Designing a minibinder for Halomonas DNA polymerase IV

The target is DNA polymerase IV from Halomonas, possibly a single domain of it: MIGLVDCNNFYVSCERAFQPRLEGVPVGVMSNNDGCVIARSNELKSLGVAMGTPVFELRPLLRQRRIELLSSNYELYGDMSSRVQQVLEEFSAGVEPYSIDEMFVRFDGFTPEQMHDHAQELFTKVRRFTHIPVSVGIAPTRTLALSVETQT

The starting minibinder: GISRELELEDGFDLDILRDPDLSAEEAFEKYKKKLRERADALFGYPEDDPEKARRRERLKERRFEEVLERNLEYYGRDNEKARELLEILRR

Here is the predicted structure of the unmutated complex.
């Protein structure tokens, strides 16, 4: 069995790890070159802000609500991704990065109960060691694991 | 290297900014210390490659500086001590 570890709202979570005041706040991460939304916290999504929205369209909402719009920092996100990988390698076999926020892990020789318990362990350990929340999807193959949608 | 669980303190921003017994200078130093401790915790995992370690150290310092100013600007909207600390920072 293969686990896909998906870092939830990764860019926002990286920003929140260093700035705890951002917990519970509507947060958007903006592209550096065209000022469009490339990541949204759940709070920002619930305000109706779509992916790709340019910053000038957000100005009326900014006048009404305290929203945090942050410039993207890919150097930070890359470093945090490496840390998530390092933590996963300490607690799981066969760690293989797929993208900056998605990594495969192996569940070889686990019973169904052990798979559930290990997935919970990964969620807990990654969060405690990196401050990054993750979801773990389990499937027989990498292709099937990738088809699992992450619910936020 | 071996990762360790993060021990992160929350709530210190307002505890410092609302402490009537701290001068602006004392609050500034205490606030910097707390933010530095958080940065050290978040970026303190081992790195064997010296070039990557130097890049991480520079990243940590830039994040510390950016977060310090951004937090003081944020709190300075409705907190006078935060505005005083921001003035000290920008001297």
């Amino acid at each position: 069995m293969i686990g896909l570890v998906d870092c939830n709202n990764f860019y926002v979570s990286c920003e929140r790890a260093f700035q705890p005041r951002l917990e519970g706040v509507p947060v958007g991460v903006m592209s550096n070159n065209d000022g469009c939304v490339i990541a949204r916290s759940n709070e920002l999504k619930s305000l109706g802000v779509a992916m790709g929205t340019p910053v000038f369209e957000l100005r009326p909402l900014l006048r009404q609500r305290r929203i945090e719009l942050l410039s993207s920092n890919y150097e930070l996100y890359g470093d945090m991704s490496s840390r998530v990988q390092q933590v996963l390698e300490e607690f799981s076999a066969g760690v293989e990065p797929y993208s900056i926020d998605e990594m495969f892990v192996r569940f070889d020789g686990f019973t169904p109960e052990q798979m559930h318990d290990h997935a919970q362990e990964l969620f807990t350990k990654v969060r405690r060691f990196t401050h990054i929340p993750v979801s773990v999807g389990i499937a027989p193959t990498r292709t099937l694991a990738l088809s699992v949608e992450t619910q936020t | 290297g071996i990762s360790r669980e993060l021990e992160l303190e929350d709530g210190f921003d307002l505890d410092i900014l609302r402490d009537p017994d701290l001068s602006a200078e004392e609050a500034f130093e205490k606030y910097k210390k707390k933010l530095r401790e958080r940065a050290d915790a978040l970026f303190g995992y081992p790195e064997d490659d010296p070039e990557k370690a130097r890049r991480r150290e520079r990243l940590k310092e830039r994040r510390f500086e950016e977060v310090l100013e951004r937090n003081l600007e944020y709190y300075g909207r409705d907190n006078e001590k935060a505005r005083e600390l921001l003035e000290i920072l920008r001297r």

All structures and binding outcomes here are computed predictions, and none has been measured.

1. Q: Binder L6 sits against target R128, F129 and T130, R56 salt-bridges target D79, and L59 rests on target E75, L76 and D79. True or false: L6→P/R56→A/L59→R strengthens predicted binding. A: False; it gets far weaker, with no reliable bound structure. Proline cannot donate a backbone hydrogen bond, alanine cannot form a salt bridge, and arginine puts charge at a packing position. Any of these could be responsible.

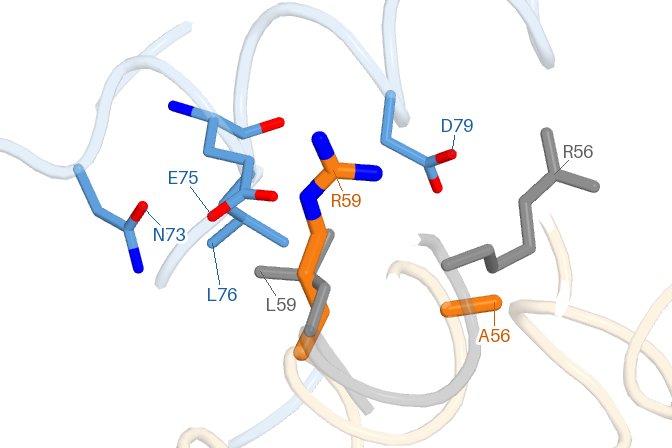
L59→R and R56→A overlaid on the earlier pose near target E75, L76 and D79, with old side chains gray, new ones orange and target residues blue. Each close-up shows one of several predicted models, with close polar atoms joined by dashes; the description keeps to bonds found in a majority of the models.

2. Q: Binder E5 pairs with target K125, while binder R77 and D78 face target R66, with like and opposite charge respectively. Would E5→R/R77→V/D78→P be predicted to bind weaker than the running best, or stronger? A: Far weaker, and the model finds no convincing placement. Losing acids that face basic residues may outweigh any relief from removing R77.

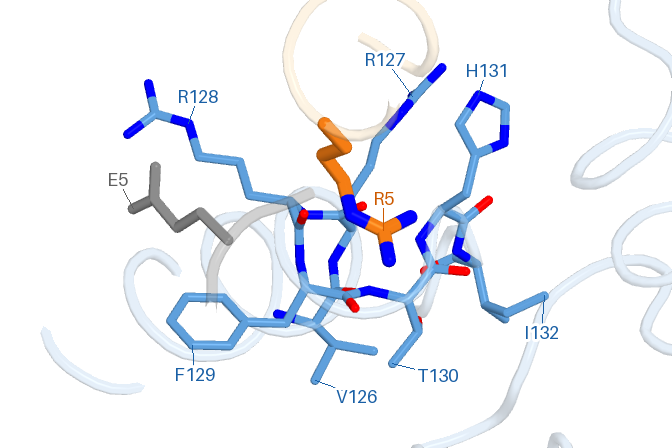
E5→R overlaid on the earlier pose near target R128 and F129.

3. Q: Binder Y74 lies against target R21 and R66, hydrogen-bonding to the latter. Is Y74→W likely to hurt the interaction? A: No, it is predicted to help, and it joins the running best. W74 still touches both arginines, bonds to R66 through its backbone, and also reaches target V25, I67 and E68. The larger ring probably covers this patch more fully.

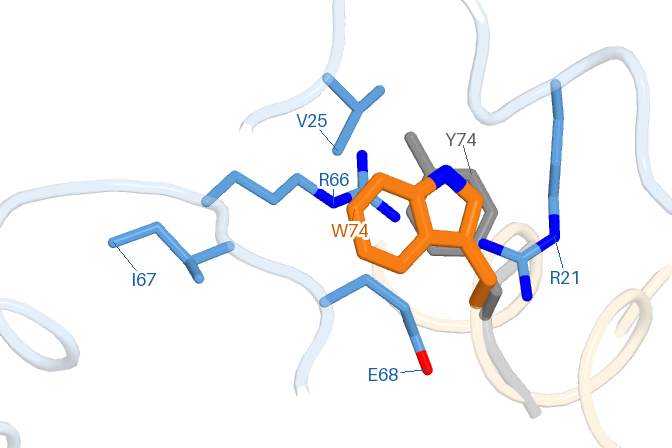
Y74→W among target R21, V25, R66, I67 and E68.

4. Q: Binder R38, in helix 2, hydrogen-bonds to the backbone of target A17 and leans on P20. True or false: R38→Q improves predicted binding. A: False; it drops sharply, leaving no dependable pose. Glutamine can donate hydrogen bonds, but may lack the reach or charge needed here.

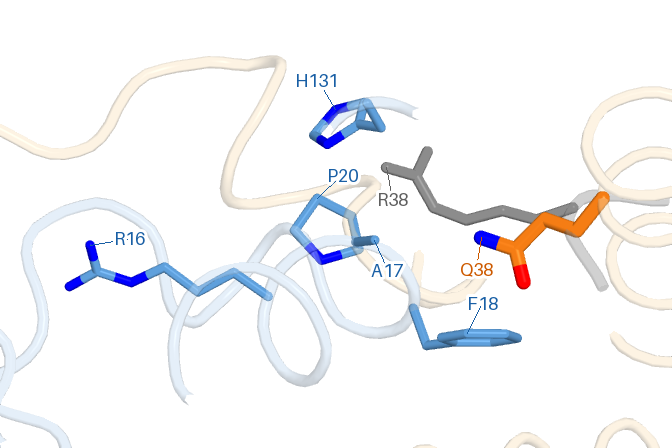
R38→Q overlaid on the earlier pose near target A17 and P20.

5. Q: Would R38→K, at that same contact with target A17 and P20, be expected to bind weaker or stronger? A: Much weaker in the model. K38 touches target F18 and P20, and binder A39 gains contact with F18, but the bond to A17 disappears. Positive charge alone seems insufficient without arginine's hydrogen-bonding geometry.

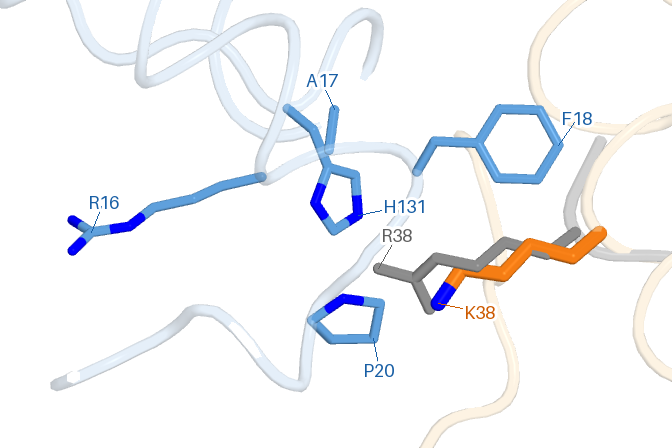
R38→K beside target A17, F18 and P20.

6. Q: Binder R62 and D78 form salt bridges with target E75 and R66, and binder N71 hydrogen-bonds to target R21. Is R62→V/N71→I/D78→E likely to hurt? A: Yes, predicted binding falls steeply, and the binder's placement is uncertain. Valine and isoleucine cannot keep those polar bonds, and glutamate shifts the acid's reach, but their effects cannot be separated.

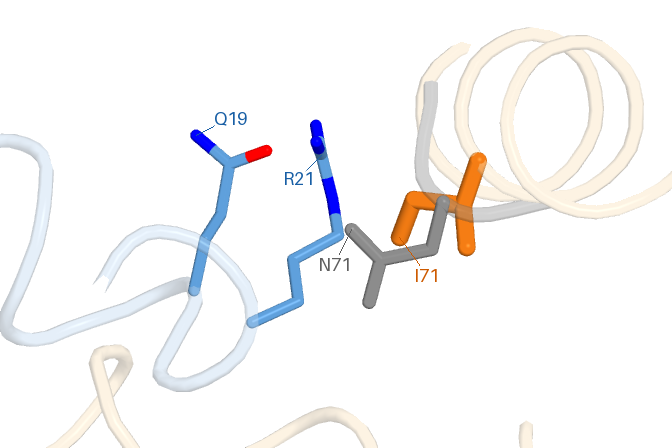
N71→I overlaid on the earlier pose near target Q19 and R21.

7. Q: Binder W74 covers the target patch around R21, V25 and R66. True or false: W74→M strengthens modelled binding. A: False; it becomes far weaker, with no trustworthy complex. A flexible hydrophobic chain is apparently a poor substitute for a broad aromatic ring.

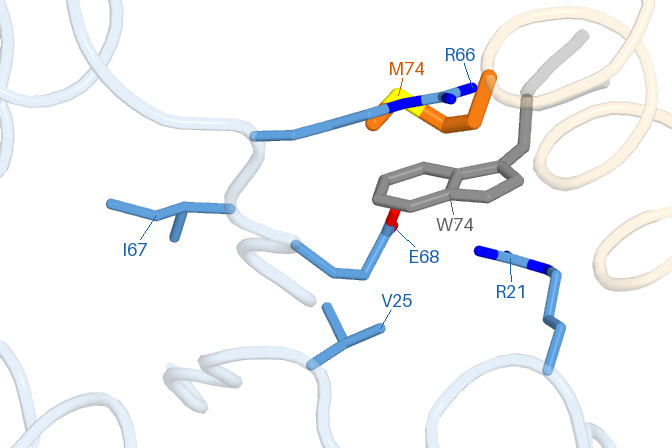
W74→M overlaid on the earlier pose near target R21, V25 and R66.

8. Q: Binder L6, in the opening loop, bonds backbone to backbone with target R128 and contacts F129, T130 and H131. Would L6→T be predicted to bind weaker or stronger? A: Far weaker. T6 hydrogen-bonds to the target backbone at R128 and F129 but no longer packs against T130 or H131, and binder S3 loses its bonds to target E90. The new polar contacts probably cannot replace leucine's nonpolar bulk.

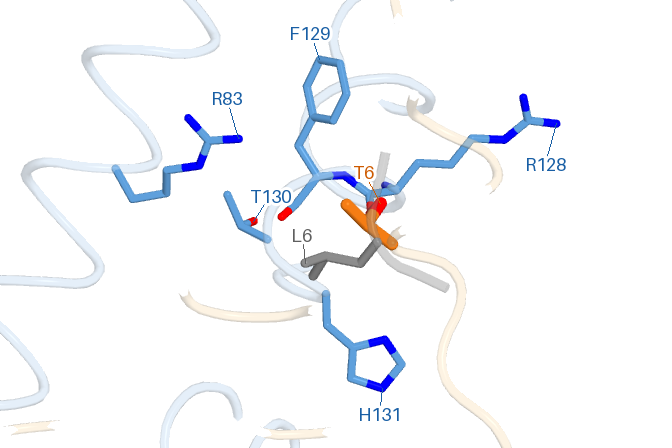
L6→T beside target R128, F129, T130 and H131.

9. Q: Binder W74 touches target R21 and R66, along with V25, I67 and E68. Is W74→E likely to hurt? A: Yes, the predicted loss is large. E74 salt-bridges target R66, but binder D78 loses its own bridge there, and the new acid sits near target E68. Repulsion and reduced packing are plausible causes.

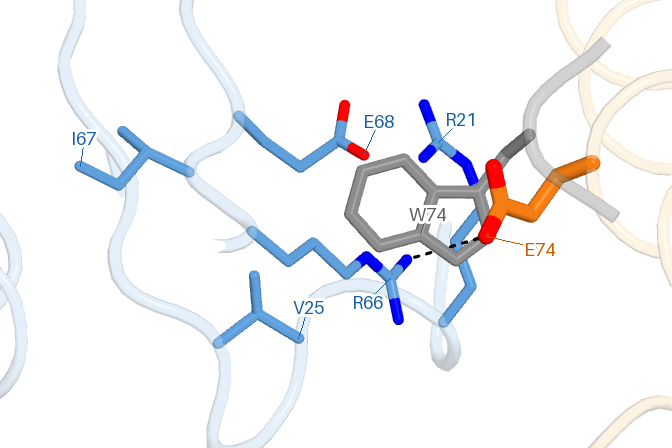
W74→E beside target R21, R66 and E68.

10. Q: Binder L59, in helix 3, lies across target E75, L76 and D79. True or false: L59→K improves predicted binding. A: False; it is much weaker, and no clear binding mode emerges. Despite the neighboring acids, this spot seems to favor leucine's nonpolar fit against L76.

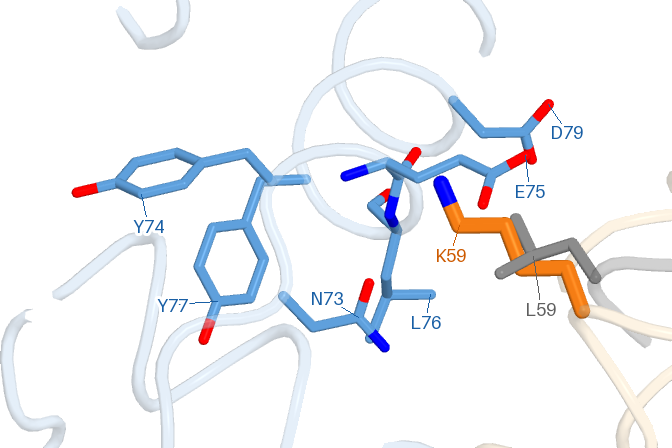
L59→K overlaid on the earlier pose near target E75, L76 and D79.

11. Q: Binder E66 only grazes target N73. Would E66→D be expected to bind weaker than the running best, or stronger? A: Far weaker, with no reliable modelled pose. The contacts do not explain this. Aspartate is less favorable in helices, so it might unsettle helix 3.

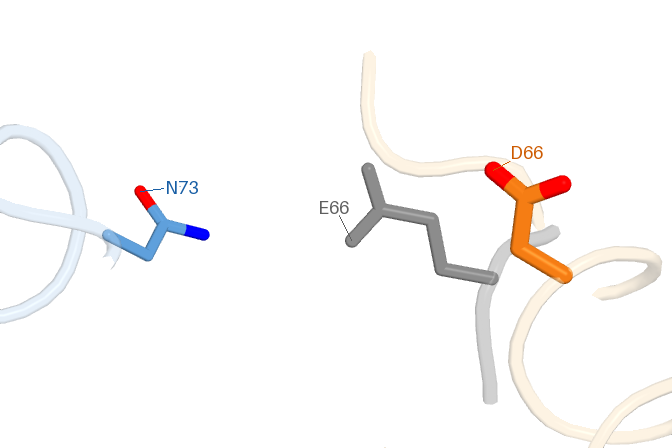
E66→D overlaid on the earlier pose near target N73.

12. Q: Back at binder L59, against target E75, L76 and D79, is L59→Y likely to hurt? A: Yes, predicted binding is far weaker. Y59 hydrogen-bonds to target N73 and keeps E75 and L76, but loses D79. Distant contacts change too, including the loss of binder E5's packing against target R128, so the bulky ring may shift how the binder sits.

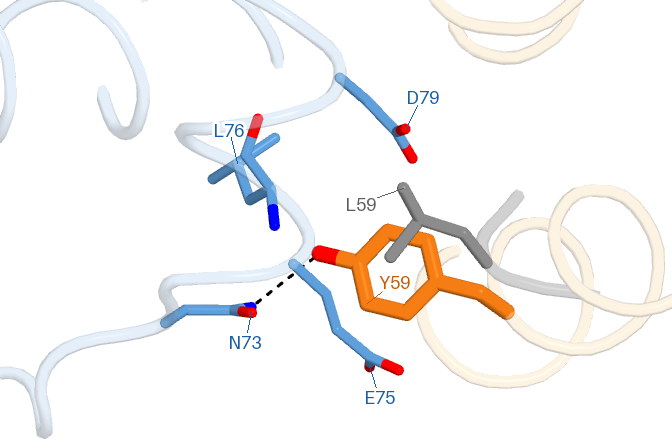
L59→Y among target N73, E75, L76 and D79.

13. Q: Binder R38 and N71 hydrogen-bond to target A17 and R21, and binder V67 touches target Q19. True or false: R38→V/V67→L/N71→L strengthens computed binding. A: False; it weakens greatly, and the model cannot place the binder with confidence. Given rounds 4 and 5, losing R38 could be enough, though the other swaps may contribute.

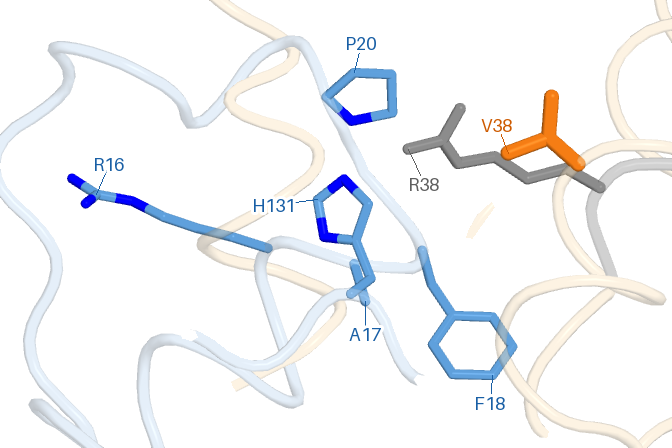
R38→V overlaid on the earlier pose near target A17 and P20.

14. Q: With binder V67 resting on target Q19, would V67→N be predicted to bind weaker or stronger? A: Weaker. N67 keeps that contact, and binder F12 and N71 gain packing against target P20 and R21, so the contacts offer no clear reason. Asparagine may suit the helix less well or cost more to shield from water.

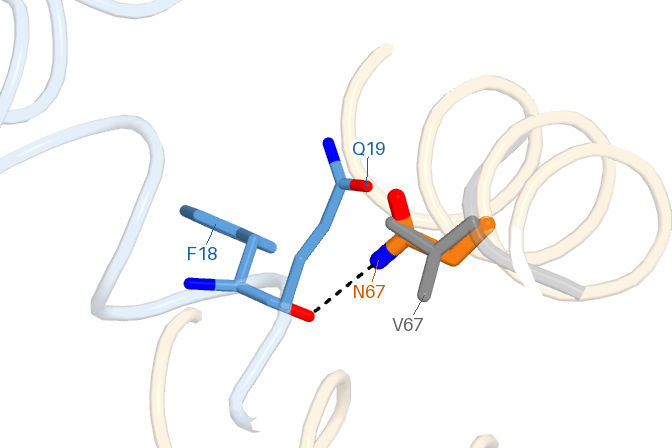
V67→N beside target F18 and Q19.

15. Q: Binder S3 hydrogen-bonds to target E90 and touches F129, binder R4 skims target R83 and F129, and binder A39 just brushes target F18. Is S3→I/R4→E/A39→V likely to hurt? A: No, predicted binding improves, and all three swaps join W74 in the running best. I3 trades the E90 bonds for packing against target V87 and F129, V39 settles onto F18, and E4 stays peripheral. Binder L6 and A41 also gain contacts with target R83. Better hydrophobic coverage is a plausible reason, but no single swap can take the credit.

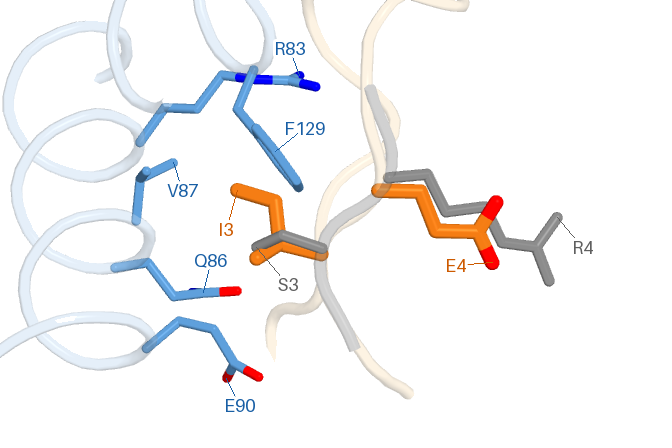
S3→I and R4→E near target R83, V87, E90 and F129.

16. Q: Binder L6 nestles against target R83 and F129 through H131, L42 covers target A17 and F18, and Y45 hydrogen-bonds to target D79 and R83. True or false: L6→K/L42→W/Y45→T improves predicted binding. A: False; it is far weaker, with no credible bound arrangement. Added charge at 6, crowding at 42 and lost reach at 45 are all possible causes.

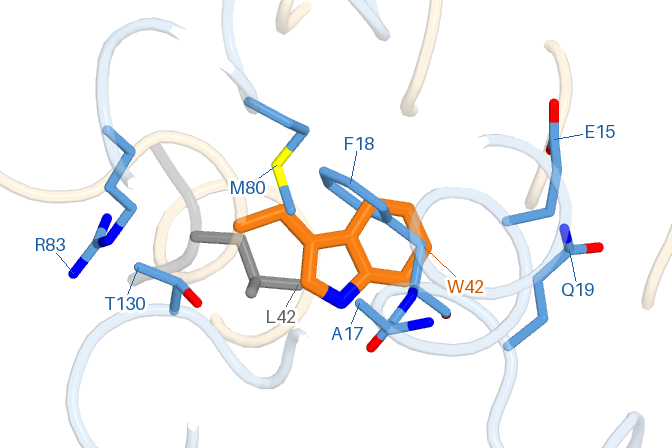
L42→W overlaid on the earlier pose near target A17, F18 and R83.

17. Q: Binder D13 has no steady target contact, while binder R63 and R70 both salt-bridge target E15. Would D13→E/R63→Y/R70→Q be expected to bind weaker or stronger? A: Much weaker in the prediction. Y63 hydrogen-bonds to E15 and retains packing against target F18 and L76, Q70 bonds to target Q19, and E13 hardly reaches target P20 and R21. Losing the charge pairing with E15 is the likeliest cause, though the swaps are not tested separately.

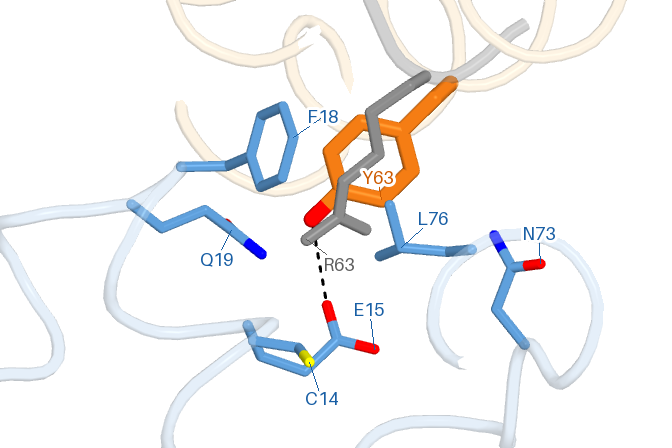
R63→Y beside target E15, F18 and L76.

The best design overall carries S3→I/R4→E/A39→V/Y74→W and is predicted to bind far better than the start, with a confidently modelled interface: GIIEELELEDGFDLDILRDPDLSAEEAFEKYKKKLRERVDALFGYPEDDPEKARRRERLKERRFEEVLERNLEWYGRDNEKARELLEILRR

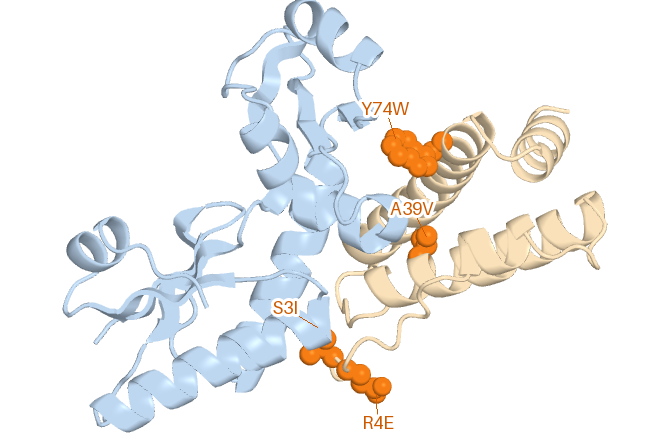
The final complex, with the target pale blue, the binder pale orange and the side chains changed by S3→I/R4→E/A39→V/Y74→W as orange spheres.

So what does this target want? The predictions favor a large aromatic at binder position 74, facing target R21, V25 and R66. Tryptophan beats tyrosine there, while methionine and glutamate do poorly. They also favor leucine at 6, against target F129 through H131, and at 59, against target L76. Binder I3 and V39 add nonpolar contact, though their benefit is seen only together with E4. Binder V39, L42 and F43 gather around target F18.

Around this packing, the favored design keeps specific polar partners: binder R38 for the backbone of target A17, R63 and R70 for target E15, Y45 and R56 for target D79, R62 for target E75, N71 for target R21, and D78 for target R66. Of these, only R38 is tested alone, and even lysine cannot replace it.

The predictions argue against trading a well-fitted nonpolar side chain for a new hydrogen bond or salt bridge. They also warn against assuming that a modest change is safe, since both E66→D and V67→N weaken modelled binding with little explanation in the contacts.